Biochemist: A methionine sits partway along a helix at the site on our target, the probable chemoreceptor glutamine deamidase CheD from an unclassified Nitrospirota. We start with a 64-residue minibinder.

Target: MSNSETLQEVYTGEVRSTRRATLVSNAIGSCIAVMMIDEFRQTGGIAHVMLPGSAERAQQDCPFRYAENAIEELIRQMKDLGSRQSDLVAVLAGGGNVLRRPDDTICSMNIGSVLAGLERRRVPVAASSLGGMQRRKVRLDLSTRRVFHTLGDGCEEVLWQAVL

Starting binder: MKVTKKQFKNAMDLIDELIRTVKNPKIKKRLKESKEKAEKYLEGVKDIPDDEFVANIPLPEELQ

Modelled complex:
Amino acid sequence: MSNSETLQEVYTGEVRSTRRATLVSNAIGSCIAVMMIDEFRQTGGIAHVMLPGSAERAQQDCPFRYAENAIEELIRQMKDLGSRQSDLVAVLAGGGNVLRRPDDTICSMNIGSVLAGLERRRVPVAASSLGGMQRRKVRLDLSTRRVFHTLGDGCEEVLWQAVL
Amino acid sequence: MKVTKKQFKNAMDLIDELIRTVKNPKIKKRLKESKEKAEKYLEGVKDIPDDEFVANIPLPEELQ
Repeated sequence: MSNSETLQEVYTGEVRSTRRATLVSNAIGSCIAVMMIDEFRQTGGIAHVMLPGSAERAQQDCPFRYAENAIEELIRQMKDLGSRQSDLVAVLAGGGNVLRRPDDTICSMNIGSVLAGLERRRVPVAASSLGGMQRRKVRLDLSTRRVFHTLGDGCEEVLWQAVL
Repeated sequence: MKVTKKQFKNAMDLIDELIRTVKNPKIKKRLKESKEKAEKYLEGVKDIPDDEFVANIPLPEELQ
């Protein structure tokens, strides 16, 4: 199996959703991978959020870097694939201070902003892997409806699995 | 990616708004803790102009 043929990578500031691919986000530091899964339909997506809050007018060339814009876009894409907002759950990974720099406050603000944005839109967080000082990778496998994460150089582990 | 002081301040203003509107007490507490850390950091760079960079978000190539 070729990763390039069966995997779609979601890069920083991107939002992707699908019915049949495996989605991955690699090398997550202070960013948040917001993984959204439909509890009933085989649809899911990832937003790779870089900054808390919302893009201002001058920043609309890269709006999905921002938590509010990215979450809205991810929900919009999921609905375009047939999901109902009330059927969505989120799984979160990231927000680590991996460079041990003063920007540690960015990672904590990202976590807070994403949590608040999901609550306001009534999308519950079913599982999370947040904080610390290790980088992460994530994989959303829609065929098995599982979310995996990797902490640092460790082995890949199941972070969340759908009941059905 | 580099983050300007102005972008940092804007993020803090949005965190304030979220603190006022979020009902979940655990999320509200986390937001307040984040704001306290950000205020402390921002005091350390108070003399830097708003268009200068004060933070960095690591890119994937920096984490490999």

Structural biologist: That is the target's Met109, and the binder's two helices lie against its helix. Every structure and outcome here is a computed prediction, with nothing measured.

Biochemist: Would swapping the starting binder for the F8L, R30H variant improve our hit?

Structural biologist: Yes, a large predicted improvement, so it becomes the parent sequence. On the binder's second helix, Arg30 rests against target Ile111; His30 keeps that contact and adds hydrogen bonds to the side chain and backbone of target Ser108. On the first helix, Leu8 only grazes target Ile106 and Met109, where Phe8 sits snugly. The compact, hydrogen-bonding histidine is the likelier contributor, though neither edit appears alone.

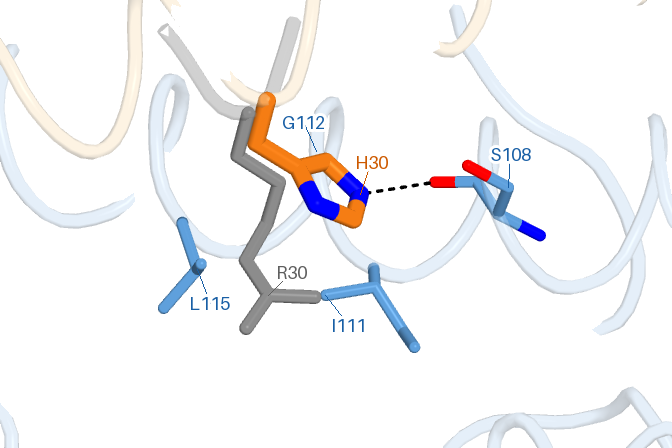
R30H beside target Ser108, Ile111 and Leu115, with the old side chain gray, the new one orange and target residues blue. Each close-up shows one of several predicted models, with close polar atoms joined by dashes; the discussion ignores those that don't recur across predictions.

Biochemist: What do H30N and S34D do to affinity?

Structural biologist: They reduce predicted affinity sharply, and the variant cannot be placed reliably. In the parent sequence, His30 and Ser34, a helical turn apart, both hydrogen-bond to target Ser108. Asparagine may lack the reach, and aspartate cannot donate a hydrogen bond as serine does.

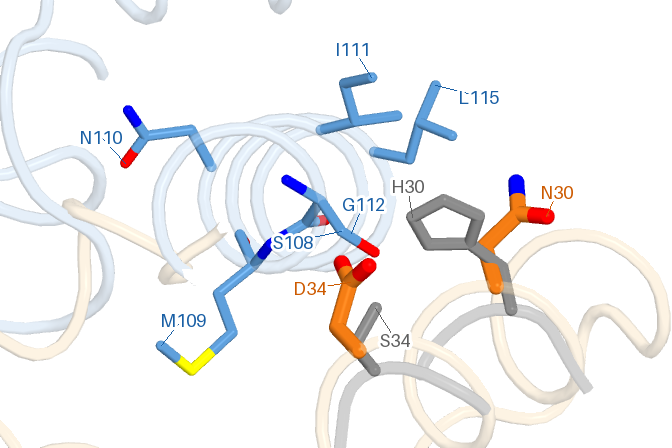
H30N and S34D laid onto the parent sequence's pose, near target Ser108, Met109 and Ile111.

Biochemist: Is binding lost with A38E and L59A?

Structural biologist: Yes, predicted binding declines steeply. Second-helix Ala38 touches target Thr105; Glu38 hydrogen-bonds to it and reaches target Met109. But binder Ser34 loses its bond to the target's Ser108 backbone, and shortening loop residue Leu59 removes light contact with target Thr12 and Met50. The larger glutamate may disturb the helix's seating.

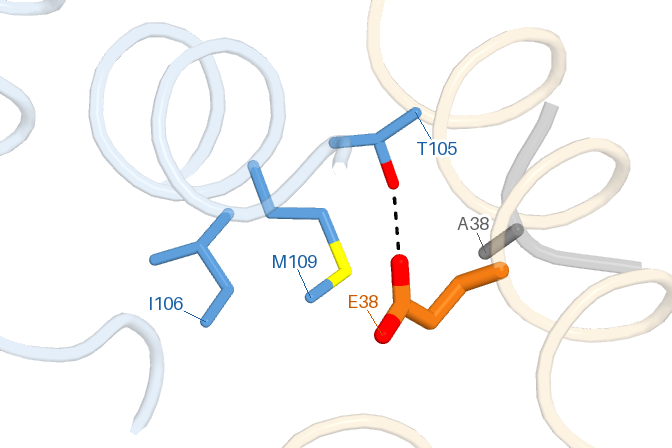
A38E beside target Thr105, Ile106 and Met109.

Biochemist: Do Q7R and K37L make a better or a worse binder?

Structural biologist: A much worse one, by prediction. Second-helix Lys37 forms a salt bridge with target Asp104, whereas uncharged Leu37 merely brushes target Thr105 and Ser108. First-helix Arg7, like Gln7, only skims the area around target Tyr66. Losing the charge pair is a plausible cause.

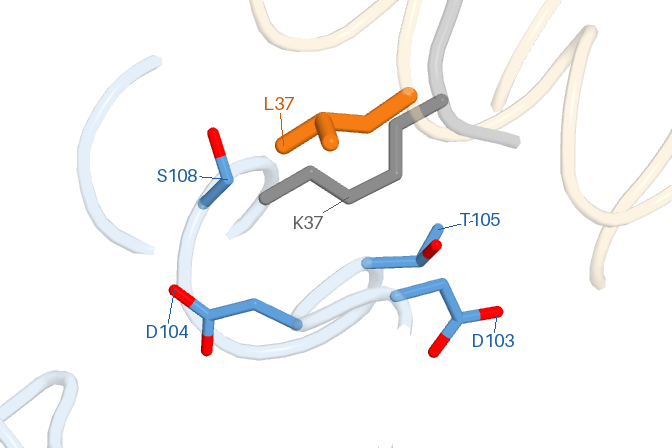
K37L near target Asp104, Thr105 and Ser108.

Biochemist: Do L31E and Y41K impair binding?

Structural biologist: Yes, modelled binding is severely impaired, and no dependable pose emerges. On the second helix, Leu31 covers target Gly112 and Tyr41 leans on target Pro102. Glycine offers no side chain to pair with a charge, so burying glutamate there is probably costly.

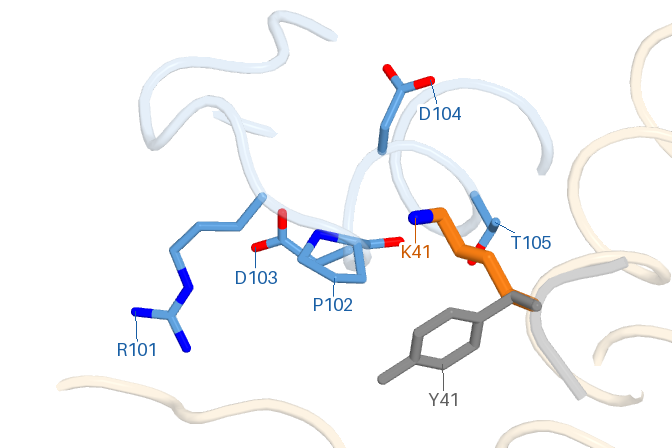
Y41K laid onto the parent sequence's pose, near target Pro102, Asp103 and Thr105.

Biochemist: Would the H30D, K37S variant improve on the parent sequence?

Structural biologist: No, it is a major predicted setback, with no trustworthy placement. It replaces both the histidine bonded to target Ser108 and the lysine paired with target Asp104. The shorter side chains may reach neither partner.

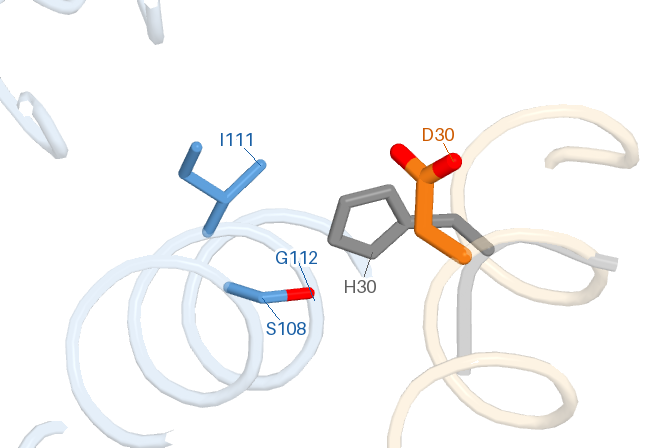
H30D laid onto the parent sequence's pose, near target Ser108, Ile111 and Gly112.

Biochemist: How does affinity respond to Q7H and L18T?

Structural biologist: Predicted affinity rises, and this becomes the parent sequence. Both edits lie on the first helix. Where Gln7 grazes target Tyr66, His7 settles against it and hydrogen-bonds to the target's Pro52 backbone. Leu18 contacts target Ser113 and Ala116; Thr18 keeps Ala116, reaches Glu119 and hydrogen-bonds to Arg120. Both seem to suit partly polar surroundings, and their contributions cannot be separated.

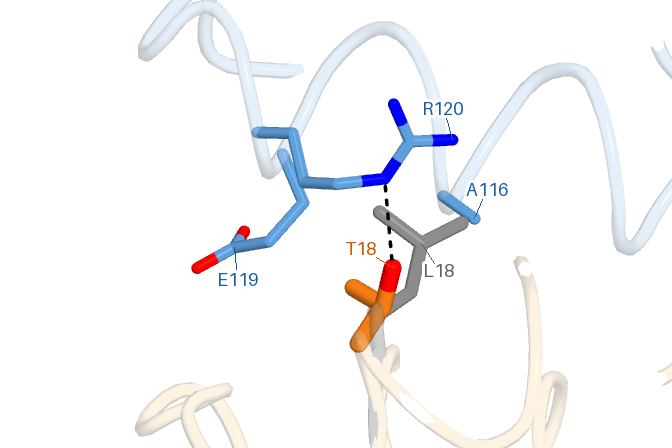
L18T near target Ala116, Glu119 and Arg120, with the old binder laid onto the new pose.

Biochemist: Do we lose binding with I57D and P60D?

Structural biologist: No, predicted binding is preserved, and the parent sequence stays. Ile57, on the binder's second strand, touches target Ile106, and Pro60 in the following loop touches target Thr12. Neither aspartate holds a lasting contact. Binder Leu59 now meets target Met50, and Ser34 bonds to the target's Gly112 backbone, which may compensate.

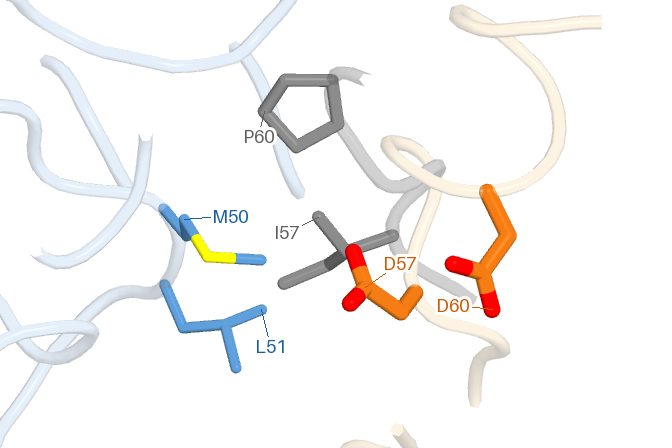
I57D and P60D near target Met50 and Leu51, with the old binder laid onto the new pose.

Biochemist: Is the M1Y, A11E variant a better or a worse binder?

Structural biologist: Far worse, as modelled. First-strand Met1 lies against target Met50 and Leu51, and first-helix Ala11 against target Pro52. Neither replacement keeps a stable contact, and the binder shifts. These nonpolar spots may accommodate a stiff ring or a charge poorly.

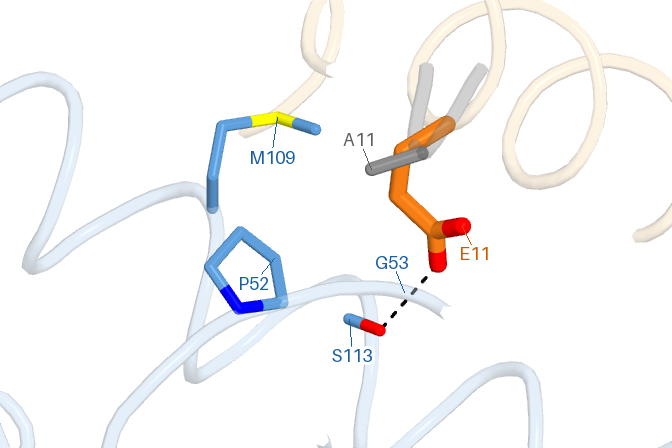
A11E near target Pro52, Gly53 and Met109.

Biochemist: Is binding impaired by K6S and L14K?

Structural biologist: Yes, predicted binding weakens. On the first helix, Ser6 drops Lys6's faint contact with target Glu56. Leu14 rests on target Glu68, whereas Lys14 forms a salt bridge with target Glu56 and bonds to the target's Ser54 backbone. The binder moves, however, and its His7 loses target Pro52 and Tyr66. The new charge pair apparently fails to repay that.

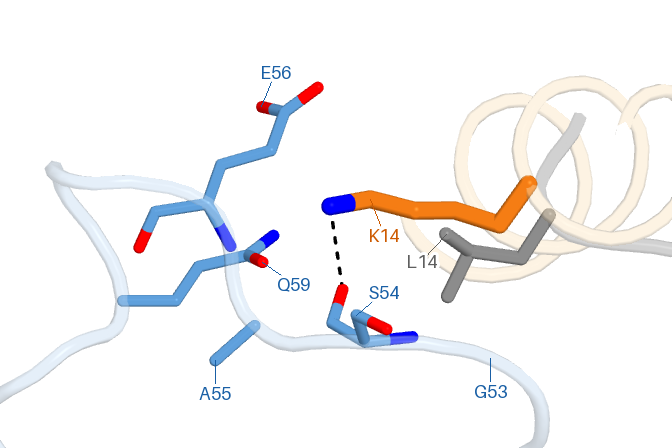
L14K near target Ser54, Glu56 and Gln59, with the old binder laid onto the new pose.

Biochemist: Would switching to K23Q and I57M be an improvement?

Structural biologist: No, the prediction is a lateral change, and we keep the parent sequence. In the loop between the binder's helices, Gln23 brushes target Glu119 just as Lys23 does. Flexible Met57 adds target Met50 and Leu51 to Ile57's contact with Ile106, without evident benefit. Given the aspartate result, this position looks tolerant.

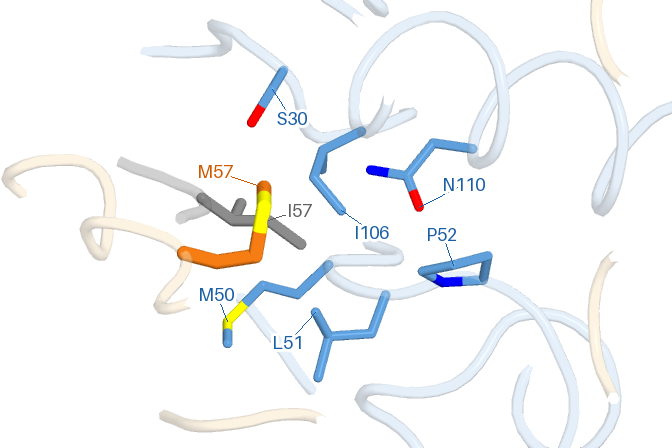
I57M beside target Met50, Leu51 and Ile106.

Biochemist: What happens to affinity with L31F and N56Y?

Structural biologist: Predicted affinity drops greatly, leaving no credible pose. Binder Leu31 now fits against target Gly112, Leu115 and Ala116, while second-strand Asn56 lightly touches target Arg101 and Ile106. Either ring might crowd its spot. Together with the glutamate variant, this suggests that binder position 31 needs both leucine's size and its nonpolar character.

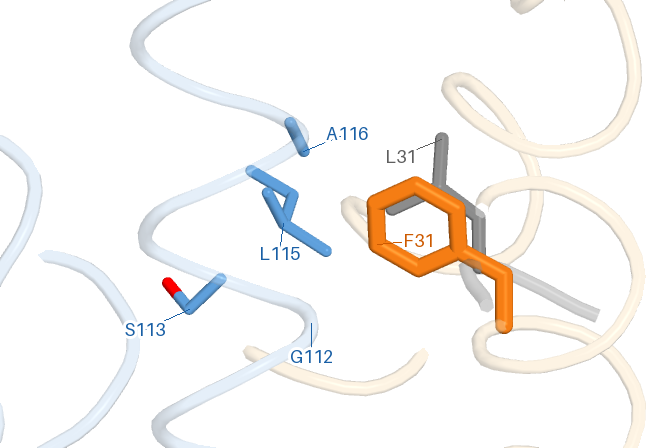
L31F near target Gly112, Leu115 and Ala116.

Biochemist: Is any binding lost with T18K and I57M?

Structural biologist: Yes, the predicted decline is large, and the pose is unresolved. Since I57M is tolerated alongside K23Q, suspicion falls on T18K. It replaces the threonine that hydrogen-bonds to target Arg120 with a long, positive side chain that the arginine could repel.

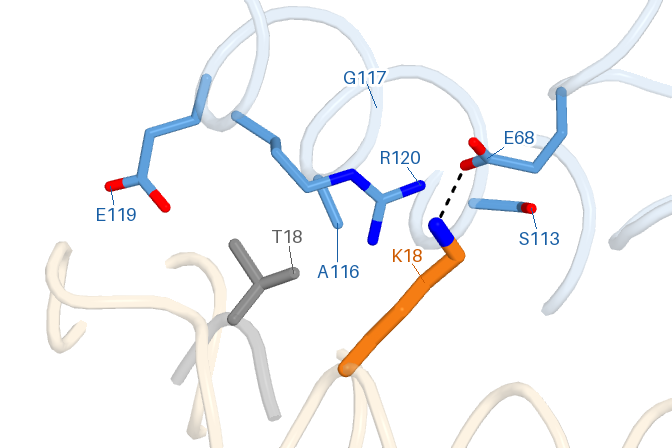
T18K near target Ala116, Glu119 and Arg120.

Biochemist: Do V3Y and L63F give a better or a worse binder?

Structural biologist: Neither; it stays comparable in the prediction and is not carried forward. First-strand Val3 touches target Leu51; Tyr3 also reaches Pro52, Tyr66 and Ile106 and bonds to the Pro52 backbone. But binder His7 loses that same bond and its contact with target Tyr66, so this looks like an exchange. In the binder's tail, Phe63 meets target Gly29 and Leu99, where Leu63 has no stable partner.

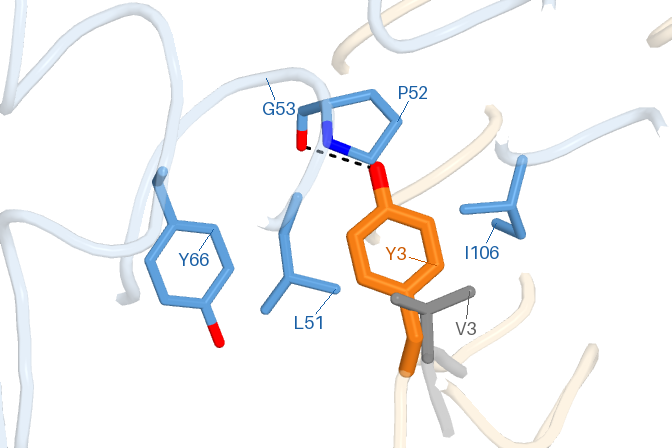
V3Y beside target Leu51, Pro52, Tyr66 and Ile106.

Biochemist: Do A11L and I15N impair binding?

Structural biologist: Yes, heavily, according to the prediction. First-helix Ile15 covers target Met109, Gly112 and Ser113, while polar Asn15 hardly reaches Met109. Leu11 adds target Leu51 and Met109 to Ala11's contact with Pro52, but the binder shifts and its His7 loses its partners. As with glutamate, a larger residue at binder position 11 may displace the helix, though losing isoleucine could matter as much.

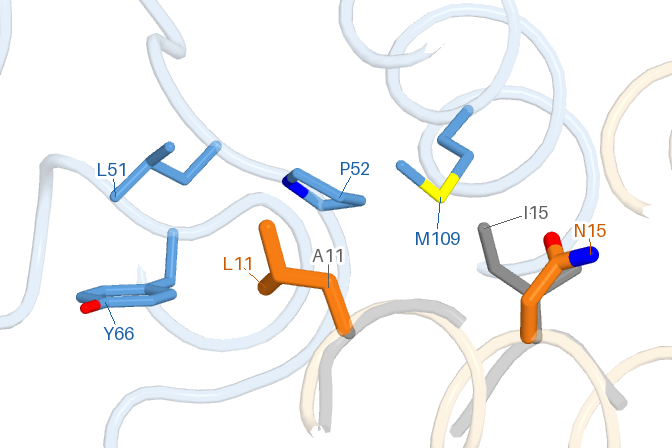
A11L and I15N near target Leu51, Pro52 and Met109, with the old binder laid onto the new pose.

Biochemist: Would trading the parent sequence for the Y41R, A55I variant improve our hit?

Structural biologist: Yes, a predicted improvement, and we adopt it. Binder Tyr41 now lies against target Asp103 and Thr105; Arg41 forms a salt bridge with Asp103. Second-strand Ala55 has no lasting contact, whereas Ile55 reaches target Thr105 and Ile106. Binder Glu62 also pairs with target Arg101. Charge matching and fuller packing may both help. Arginine's showing also hints that L31E, more than Y41K, causes that earlier loss.

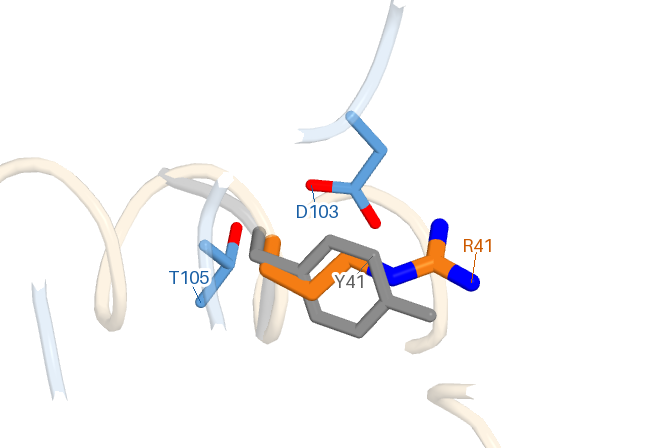
Y41R beside target Asp103 and Thr105.

Biochemist: Which design comes out best overall?

Structural biologist: That last variant, carrying Q7H, F8L, L18T, R30H, Y41R and A55I. It is predicted to bind far better than the starting design, with a confidently modelled interface.

Final binder: MKVTKKHLKNAMDLIDETIRTVKNPKIKKHLKESKEKAEKRLEGVKDIPDDEFVINIPLPEELQ

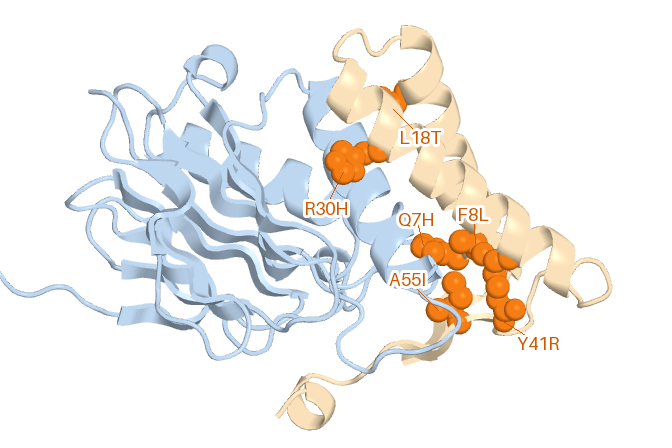
The final complex, with the target pale blue, the binder pale orange and side chains that differ from the start as orange spheres.

Biochemist: So what does this target want from a binder?

Structural biologist: The predictions favor a nonpolar center with polar partners around it, although paired edits make each assignment an inference. Binder Ile15 and Leu31 cover the target helix around Gly112, Leu8 and Ala38 meet target Met109, and small Ala11 fits against target Pro52. Binder Met1 and Ile55 add packing on target Met50 and Ile106, respectively.

For hydrogen bonds, they favor binder His7 at the target's Pro52 backbone, Thr18 at target Arg120 and Ser34 at target Ser108. Binder His30 is preferred to asparagine or aspartate, though it ends up resting on target Leu115, without its Ser108 bonds. Positive Lys37 and Arg41 on the binder complement target Asp104 and Asp103.

They disfavor charge or extra bulk at binder positions 11 and 31, a polar residue at 15, lysine at 18 and removal of the charge at 37. Binder positions 23, 57, 60 and 63 look more forgiving. Above all, avoid adding a contact at the price of unseating those already in place.